# Reading a Helical Hairpin: What a Small Binder Meets on This Target

The target is a helical hairpin domain-containing protein from the bacterium *Lactococcus raffinolactis*; the stretch shown may be one domain of it. The binder is a minibinder of 88 residues. Both the structures and the binding outcomes described here are computed, not measured in a laboratory.

Target sequence: MSHDNQHLVLHKNQYISKLDQIIKDFEYLSLKGVSTGQQFSDLKKQFEKQVHETEKELSVLDEKISCLNKIISAIDGLSSDDLRKVETSEAILSDLKIDKSTKRGDLNKTIEEVKFERQVLNEQFHDIVEKYKTYQGVKENVRDRENDTIKNKEVKR

Starting binder sequence: GEEEEDDELMELLLDDLGDAIEVLTKILKALIKAAEGEEEEEEEEEEEAKEFLNFFNIKGLYKFAKKIKKFFIKLFDAIEKKKKKRRR

Predicted starting complex, target first:
């Protein structure tokens, strides 16, 4: 074979390798559930908004659980043999405007409902994060190839 | 000669493959840039970029790139077979 044919084979292999990397990038996006242009075009803005909103909602649910636990502790304190604890508990319930006759079991049921809601929301958050990781992986791969492009300079040979 | 014609054909195919790679690379870069460009392009250009990207199907682009690879490999293999026959 001629020396020119060896150069042509090397250029072929270089181009096929670059094409394989491009195929791999599209495959990665397709397999991770990024399959529409709208999902792709909105990814960063959508994820930042959804992350912010979800973290805010989780914080609200955590504050609600904390408040309900405080109320339960105060209701339990009404039955204490320690008169100082009874007085403190009455002050807490009065400050929160909670009726002393409130049933502890109703509050426990409410806490469990809020915890379940929090669990569902947290699982949705993990799905959003996984899609964002897919986008970042492709972006890093594309940036790495920008500095090593073989477009016009190699075709001239 | 016949070997020189095969080398010229190989060079033409490499030029065409290079052009296909450039187009696919530009499409992938445009998809990434549109997703990031909202930070600086919040109004009219953002709306047009979103509408343009709604027409792309990532799974279809994957299949298309694979078809391009298969097409060029078939042509390269045909040239190499022709060269082997002549060496006999």
């Amino acid at each position: 074979m001629s020396h020119d044919n060896q150069h042509l084979v090397l250029h072929k292999n270089q181009y096929i390798s670059k094409l394989d990397q491009i195929i791999k990038d599209f495959e990665y996006l397709s397999l991770k559930g990024v399959s529409t242009g709208q999902q792709f075009s909105d990814l960063k803005k959508q994820f930042e908004k959804q992350v912010h909103e979800t973290e805010k909602e989780l914080s609200v649910l955590d504050e609600k659980i904390s408040c309900l636990n405080k109320i339960i502790s105060a209701i339990d304190g009404l039955s204490s043999d320690d008169l100082r604890k009874v007085e403190t508990s009455e002050a807490i319930l009065s400050d929160l405007k909670i009726d002393k006759s409130t049933k502890r079991g109703d509050l426990n049921k409410t806490i469990e409902e809020v915890k379940f809601e929090r669990q569902v929301l947290n699982e949705q958050f993990h799905d959003i994060v996984e899609k964002y990781k897919t986008y970042q992986g492709v972006k890093e791969n594309v940036r790495d190839r920008e500095n090593d492009t073989i477009k016009n300079k190699e075709v001239k040979r | 000669g016949e070997e020189e014609e095969d080398d010229e054909l190989m060079e033409l195919l490499l030029d065409d493959l290079g052009d296909a790679i450039e187009v696919l690379t530009k499409i992938l870069k445009a998809l990434i840039k549109a997703a990031e460009g909202e930070e600086e392009e919040e109004e009219e250009e953002e709306e047009e970029a979103k509408e343009f990207l709604n027409f792309f199907n990532i799974k279809g682009l994957y299949k298309f790139a694979k078809k391009i690879k298969k097409f060029f490999i078939k042509l390269f293999d045909a040239i190499e077979k022709k060269k082997k026959k002549r060496r006999r």

The site runs along two stretches of the target. The first, from about Asn5 to Ser41, offers nonpolar Leu8, Ile22, Ile23, Phe26 and Phe40, with Lys12 and Asp20 among them. The second, from Val138 to Lys156, is rich in charge: Lys139, Arg143, Arg145, Glu146 and Lys153 surround Val142. The binder's helix 1 touches both stretches, while its helix 3 lies mostly against the first.

## Along helix 1 and down to Lys12

True or false: the variant with glutamate 11 to tyrosine, isoleucine 32 to leucine and glutamate 80 to aspartate is predicted to bind less tightly than the parent sequence. False; predicted binding is roughly equal, and the parent is kept. In helix 1, Tyr11 still touches target Leu8 and adds Lys156, while Leu32 keeps Phe40, Lys139 and Val142 and adds Val138. In helix 3, the shorter Asp80 all but loses Glu80's salt bridge with target Lys12. The gains and the loss may offset each other.

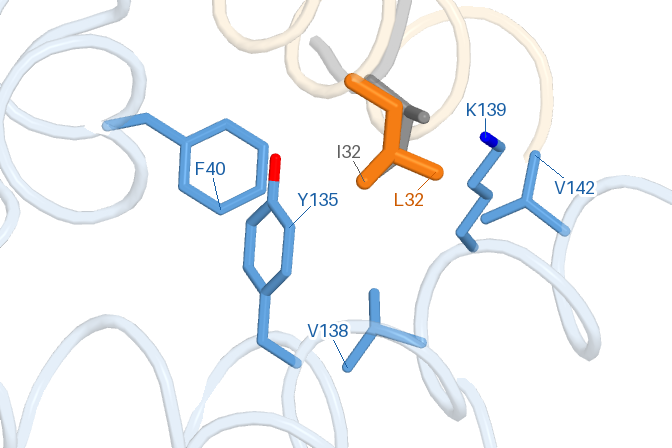
Close-up of isoleucine 32 to leucine, with the old side chain in gray, the new one in orange, and target Phe40, Tyr135, Val138, Lys139 and Val142 in blue. Each close-up shows one of several predicted models, with close polar atoms joined by dashes; the description keeps to bonds found in a majority of the models.

Could glycine 18 to glutamate cost the binder some of its grip? No, the predicted grip stays as before, and the parent carries on. Gly18, in helix 1, has no side chain and only brushes target Tyr15. Glu18 packs against Tyr15 and forms a salt bridge with target Lys156. Opposite charges suit each other here, yet the extra contact brings no predicted gain, and the contacts don't show why.

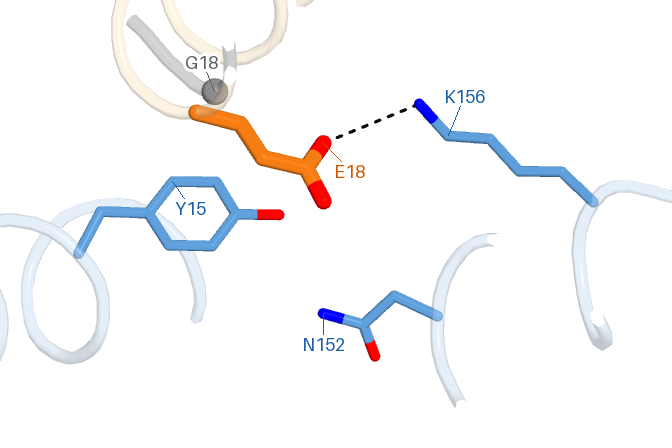
Close-up of glycine 18 to glutamate, with target Tyr15, Asn152 and Lys156.

Is binding lost with alanine 65 to phenylalanine plus glutamate 80 to glutamine? Yes, predicted binding declines, so the parent stays. Both residues are in helix 3. Phe65 touches target Ile23, just as Ala65 did, but the binder shifts its position on the target. Gln80 gives up the salt bridge with target Lys12 for a hydrogen bond to Asn5. Losing a charge opposite Lys12 may contribute, as may the much larger ring at 65; the pair can't be separated.

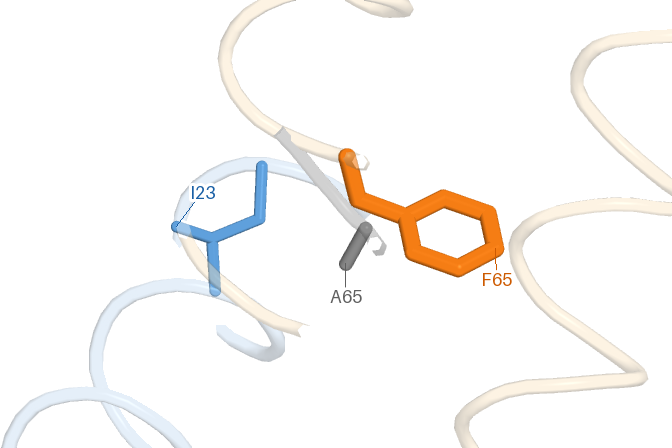
Close-up of alanine 65 to phenylalanine, with target Ile23.

## The charged patch and the Asp20 side

Does the variant with glutamate 22 to aspartate, glutamate 36 to leucine and alanine 65 to lysine disrupt the binder's association with the target? Yes, by a large margin in the prediction, and the parent remains. No reliable placement of the binder is predicted, so there are no new contacts to read. In the parent, Glu36 of helix 1 forms salt bridges with target Lys139 and Arg143 and a hydrogen bond to Tyr135. Uncharged Leu36 can't make those salt bridges, a plausible part of the loss, though three mutations share it.

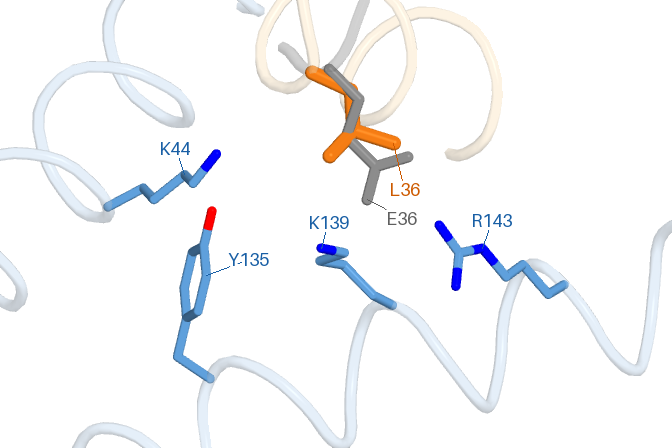
Close-up of glutamate 36 to leucine, with target Lys44, Tyr135, Lys139 and Arg143.

Do isoleucine 58 to leucine and lysine 69 to leucine, both in helix 3, weaken or strengthen the predicted association? They weaken it, and the parent is retained. Again the modelled placement is unreliable. In the parent, Ile58 packs against target Leu29, Ser30 and Ser35, while Lys69 pairs with Asp20 and also touches Leu19 and Ile23. Leucine at 69 has no charge to offer Asp20, which may matter more than the modest reshaping at 58, but neither mutation is tested alone.

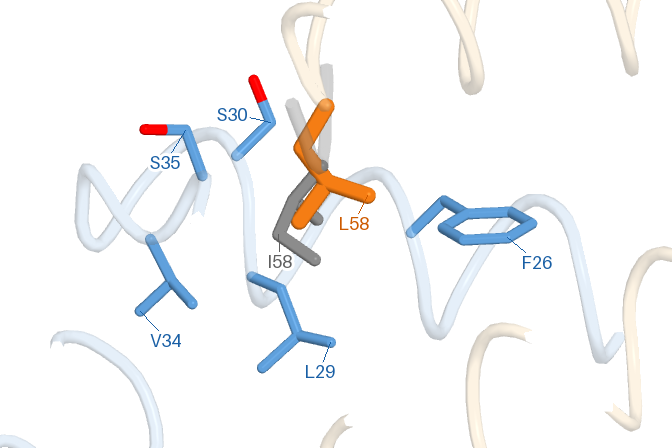
Close-up of isoleucine 58 to leucine, with target Phe26, Leu29, Ser30, Val34 and Ser35.

## The nonpolar groove and its rim

True or false: leucine 24 to asparagine, leucine 28 to phenylalanine and arginine 87 to glutamine together make a variant predicted to bind less tightly than the parent. False; it comes out roughly equal, and the parent is unchanged. In helix 1, Asn24 still touches target Ile22. Phe28 keeps Phe26 and Val142 and reaches Asp25, Leu29 and Val138 as well. Position 87 has no steady contact in either version. A large nonpolar ring seems at home at 28, perhaps making up for the polar residue at 24.

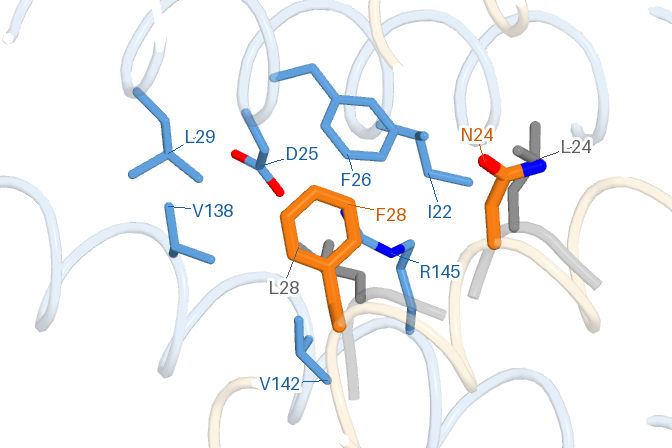
Close-up of leucine 28 to phenylalanine and leucine 24 to asparagine, with target Ile22, Asp25, Phe26, Leu29, Val138, Val142 and Arg145.

Could alanine 35 to valine cost the binder some grip? No, the predicted grip holds steady, and the parent stays in place. Near the end of helix 1, Ala35 packs against target Ser41 and Tyr135. Val35 keeps both and adds Phe40 and Lys44. The slightly larger nonpolar side chain fits, but the added contacts bring no predicted gain.

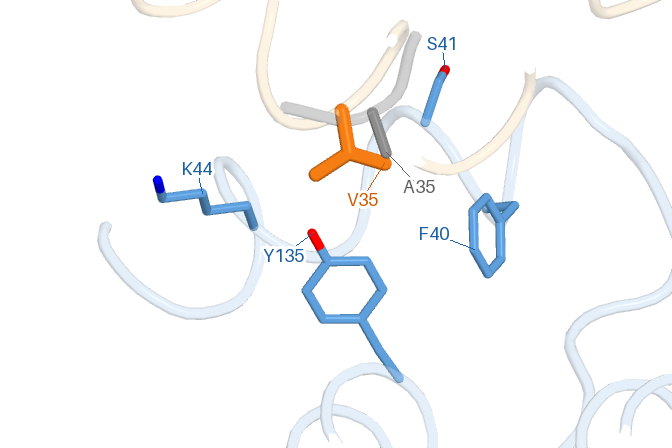
Close-up of alanine 35 to valine, with target Phe40, Ser41, Lys44 and Tyr135.

Is binding lost with lysine 29 to leucine and lysine 69 to arginine? No, it's gained in the prediction, and this variant becomes the new parent sequence. In helix 1, Lys29 packs against target Glu146; Leu29 keeps that contact and adds Val142. In helix 3, Arg69 preserves everything Lys69 had, including the salt bridge with Asp20. A nonpolar side chain beside Val142 is a likely benefit, but the two mutations arrive together and the credit can't be divided.

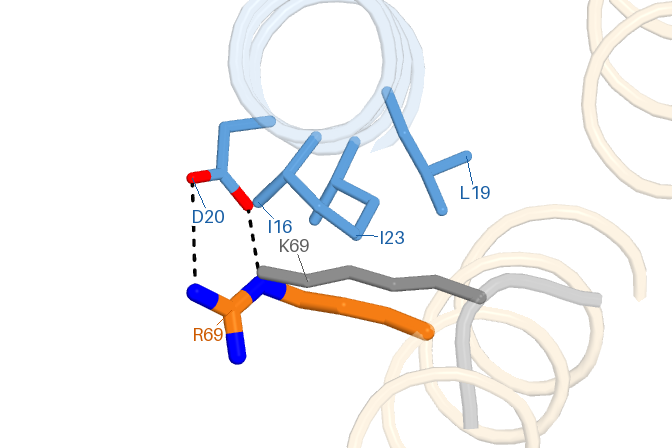
Close-up of lysine 69 to arginine, with target Ile16, Leu19, Asp20 and Ile23.

Does glutamate 22 to aspartate, now on its own, disrupt the association? No, the association is predicted to improve, and the variant becomes the parent. In helix 1, Glu22 packs against target Thr149 and forms a salt bridge with Lys153. Asp22 gives these up, and its side chain hydrogen-bonds to the backbone of Ile150 and Lys151. Nearby, binder Asp15 and Asp19 both pair with Lys151. The shorter acid probably suits this close approach better.

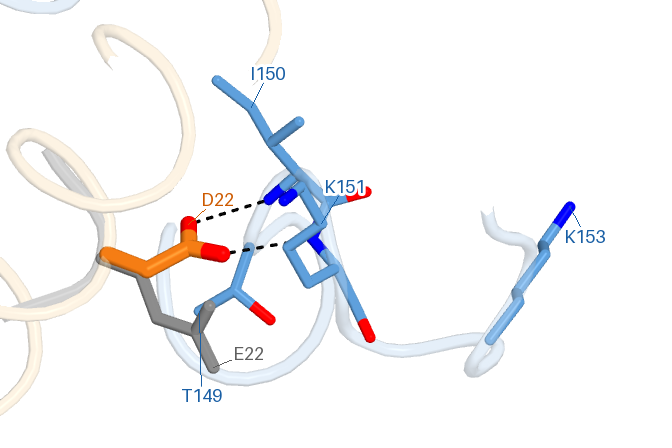
Close-up of glutamate 22 to aspartate, with target Thr149, Ile150, Lys151 and Lys153.

## From the Leu8 end to the Arg145 rim

Does methionine 10 to tyrosine weaken or strengthen the predicted association? It does neither, and the parent is kept. Early in helix 1, Met10 packs against target Leu8 and Lys12. Tyr10 holds both and adds Val9. An aromatic ring and a flexible nonpolar chain appear to serve about equally well here.

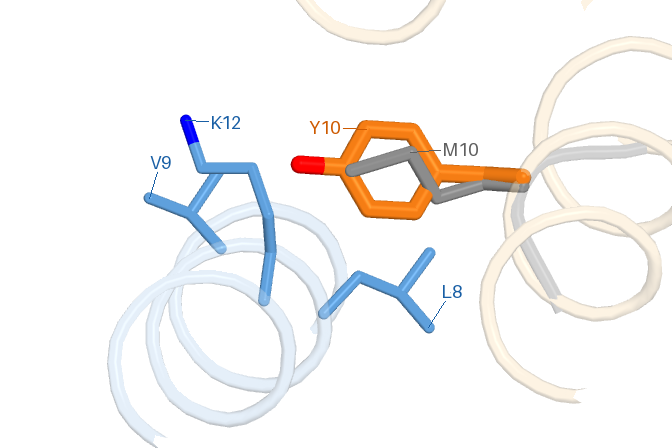
Close-up of methionine 10 to tyrosine, with target Leu8, Val9 and Lys12.

True or false: the variant with aspartate 7 to asparagine, threonine 25 to asparagine and glutamate 46 to glutamine is predicted to bind less tightly than the parent. False; it is predicted to bind more tightly, and it becomes the parent. Asn7 still packs against target Leu8 but no longer places a negative charge near target Asp4. Thr25 only packs against Arg145; the Asn25 side chain hydrogen-bonds to Arg145 and to the backbone of Val142. Position 46 has no steady contact. Added polar contacts at 25 may help, but the mutations aren't separated.

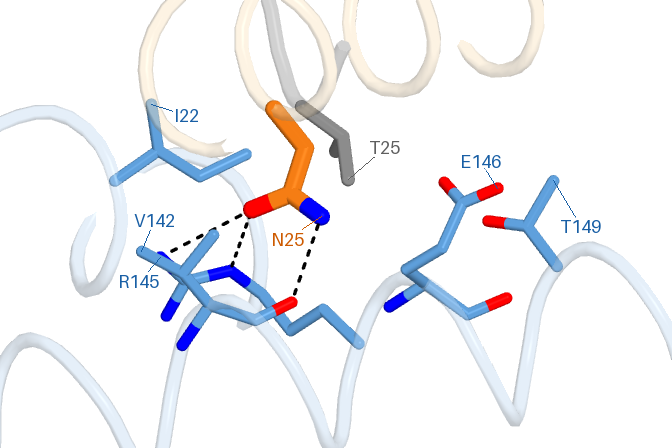
Close-up of threonine 25 to asparagine, with target Ile22, Val142, Arg145, Glu146 and Thr149.

Could leucine 17 to methionine, leucine 53 to proline and leucine 61 to phenylalanine cost the binder some grip? No, the predicted grip is unchanged, as is the parent. Met17 in helix 1 keeps target Tyr15 and adds Ile16; Phe61 in helix 3 still packs against Phe26. At 53, in helix 2, a faint touch on target Ser35 disappears. Binder Glu36 and Glu38 lose salt bridges with target Lys139 and Arg143, respectively, and the contacts don't explain why this carries no predicted cost.

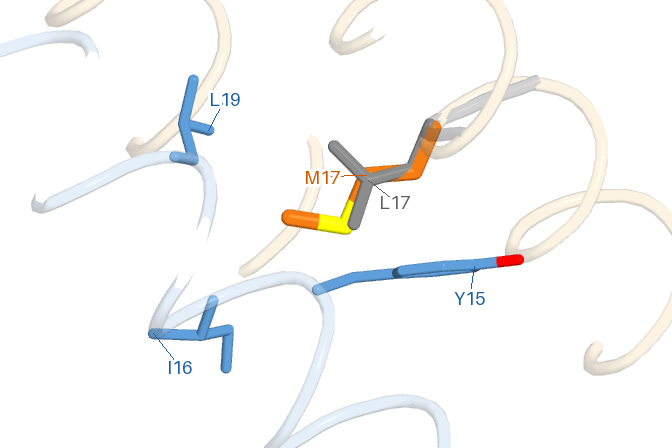
Close-up of leucine 17 to methionine, with target Tyr15, Ile16 and Leu19.

Is binding lost with glutamate 11 to asparagine, leucine 24 to methionine and asparagine 25 to aspartate, all in helix 1? Yes, predicted binding declines, and the parent stands. Asn11 nearly loses target Leu8, while Met24 keeps Ile22 and Phe26 and adds Leu19. Asp25 gains a salt bridge with Arg145 but loses the hydrogen bond to Val142's backbone. Binder Asp22 also loses target Thr149, and binder Lys26 its salt bridge with Glu146. Those lost polar contacts may outweigh the new charge pair, though no single mutation can be blamed.

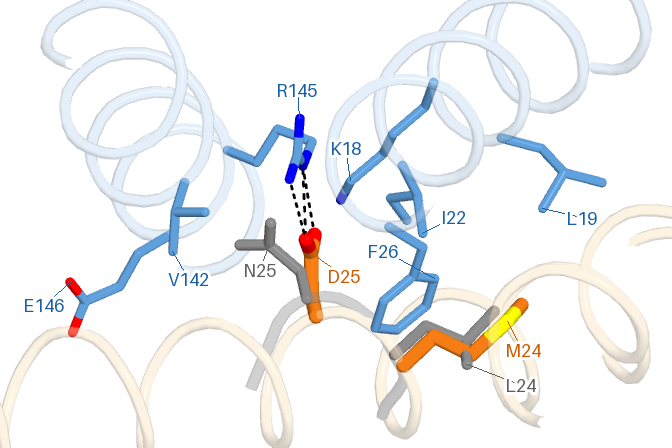
Close-up of asparagine 25 to aspartate and leucine 24 to methionine, with target Lys18, Leu19, Ile22, Phe26, Val142, Arg145 and Glu146.

## Around Phe26

Do leucine 53 to proline and leucine 61 to isoleucine disrupt the association? No, it is predicted to be unaffected, and the parent is kept. Ile61 still packs against target Phe26, as Leu61 does. Pro53 again gives up only a faint touch on Ser35. One nonpolar side chain seems to replace another at 61 without penalty.

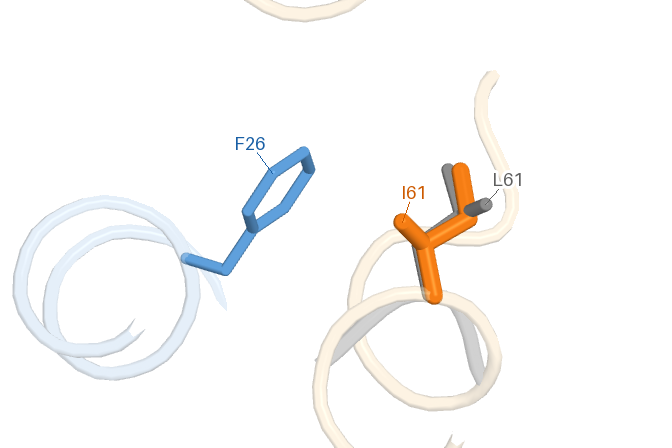
Close-up of leucine 61 to isoleucine, with target Phe26.

Does the variant with leucine 24 to tyrosine, leucine 28 to lysine and lysine 66 to glutamate weaken or strengthen the association? It weakens it greatly in the prediction, and the parent remains. Tyr24 keeps target Ile22 and Phe26, and Glu66 in helix 3 keeps Ile23. Lys28 still touches Phe26 and Val142 and even pairs with Asp25. Placing a charge among nonpolar neighbors is a likely cost, but the loss belongs to all three mutations together.

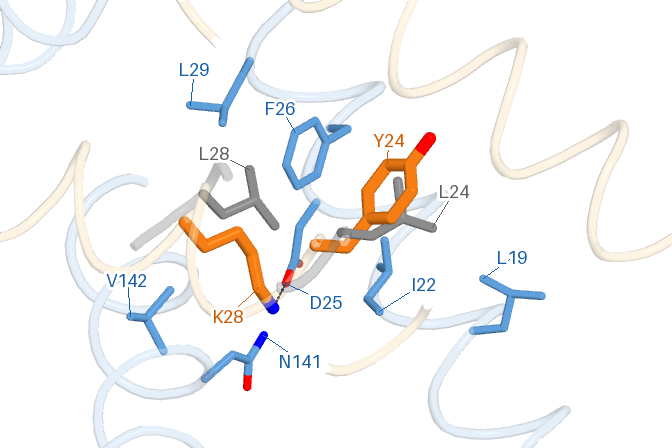
Close-up of leucine 28 to lysine and leucine 24 to tyrosine, with target Leu19, Ile22, Asp25, Phe26, Leu29, Asn141 and Val142.

True or false: leucine 28 to glycine, made alone, gives a variant predicted to bind less tightly than the parent. True; it binds far less tightly in the prediction, and the parent is retained. Leu28 packs against target Phe26 and Val142, whereas Gly28 barely meets Val142. The likely reason is simple: glycine has no side chain to fill the space between them.

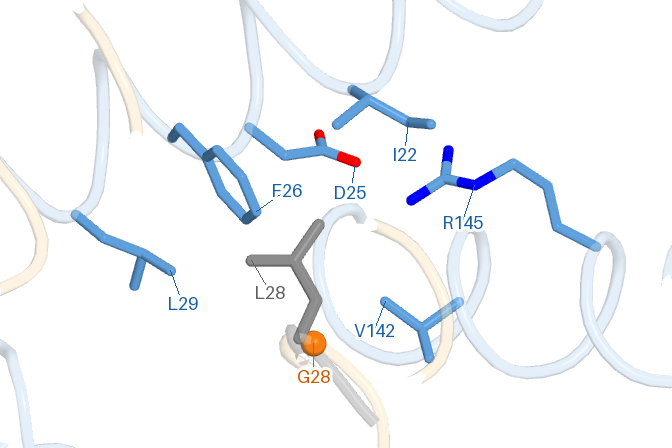
Close-up of leucine 28 to glycine, with target Ile22, Asp25, Phe26, Leu29, Val142 and Arg145.

Could leucine 31 to isoleucine cost the binder some grip? No, the predicted grip stays as before, and the parent is unchanged. In helix 1, Leu31 packs against target Leu29 and Thr36; Ile31 touches Ser35 and Phe40 instead. The two side chains are equal in size and both nonpolar, which may be why the exchange is neutral.

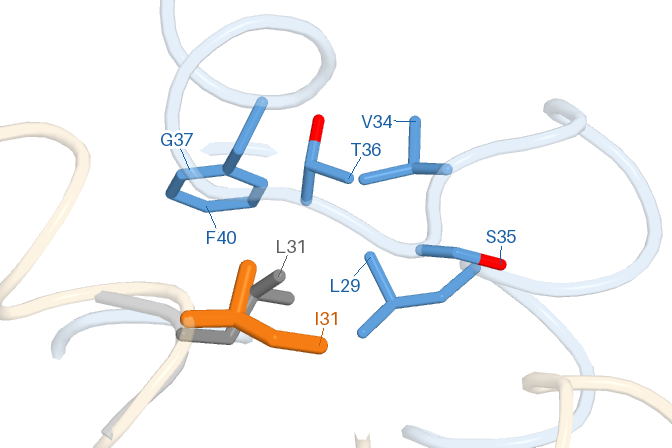
Close-up of leucine 31 to isoleucine, with target Leu29, Val34, Ser35, Thr36, Gly37 and Phe40.

## What this target wants from a binder

The best design is the parent sequence that first carried Asn7, Asn25 and Gln46, on top of Asp22, Leu29 and Arg69. It is predicted to bind far better than the starting design.

Final binder sequence: GEEEEDNELMELLLDDLGDAIDVLNKILLALIKAAEGEEEEEEEEQEEAKEFLNFFNIKGLYKFAKKIRKFFIKLFDAIEKKKKKRRR

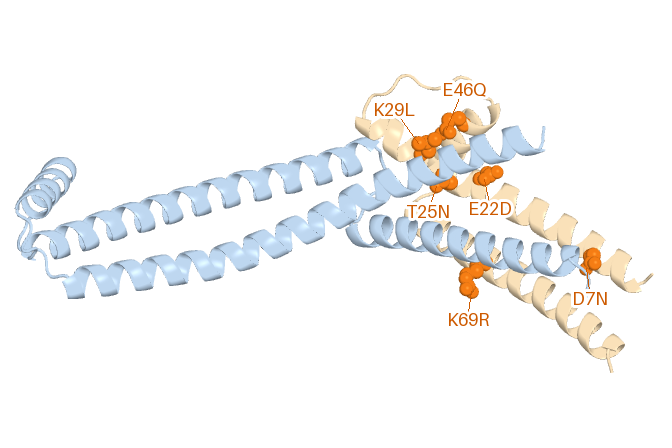
The whole final complex, with the target in pale blue, the binder in pale orange, and the side chains that differ from the start as orange spheres.

The clearest lesson is at position 28. The predictions favor a sizeable nonpolar side chain between target Phe26 and Val142: phenylalanine is tolerated in company, glycine alone is very costly, and lysine appears in a variant that fares far worse. Position 22 favors aspartate over glutamate near Thr149 to Lys151, the one predicted gain traced to a single mutation.

Other lessons are less certain because mutations came together. Position 69 seems to want a positive charge facing Asp20, and position 36 a negative one facing Lys139 and Arg143. Leucine at 29 and asparagine at 25 both belong to improved variants. At 65, small alanine looks safer than phenylalanine or lysine.

Elsewhere there is room to vary. Positions 10, 31 and 35 accept other nonpolar or aromatic side chains, and 61 appears to as well. What the predictions advise against is emptying the Phe26 groove and, less certainly, putting charge into it or removing the charges at 36 and 69 that face opposite partners.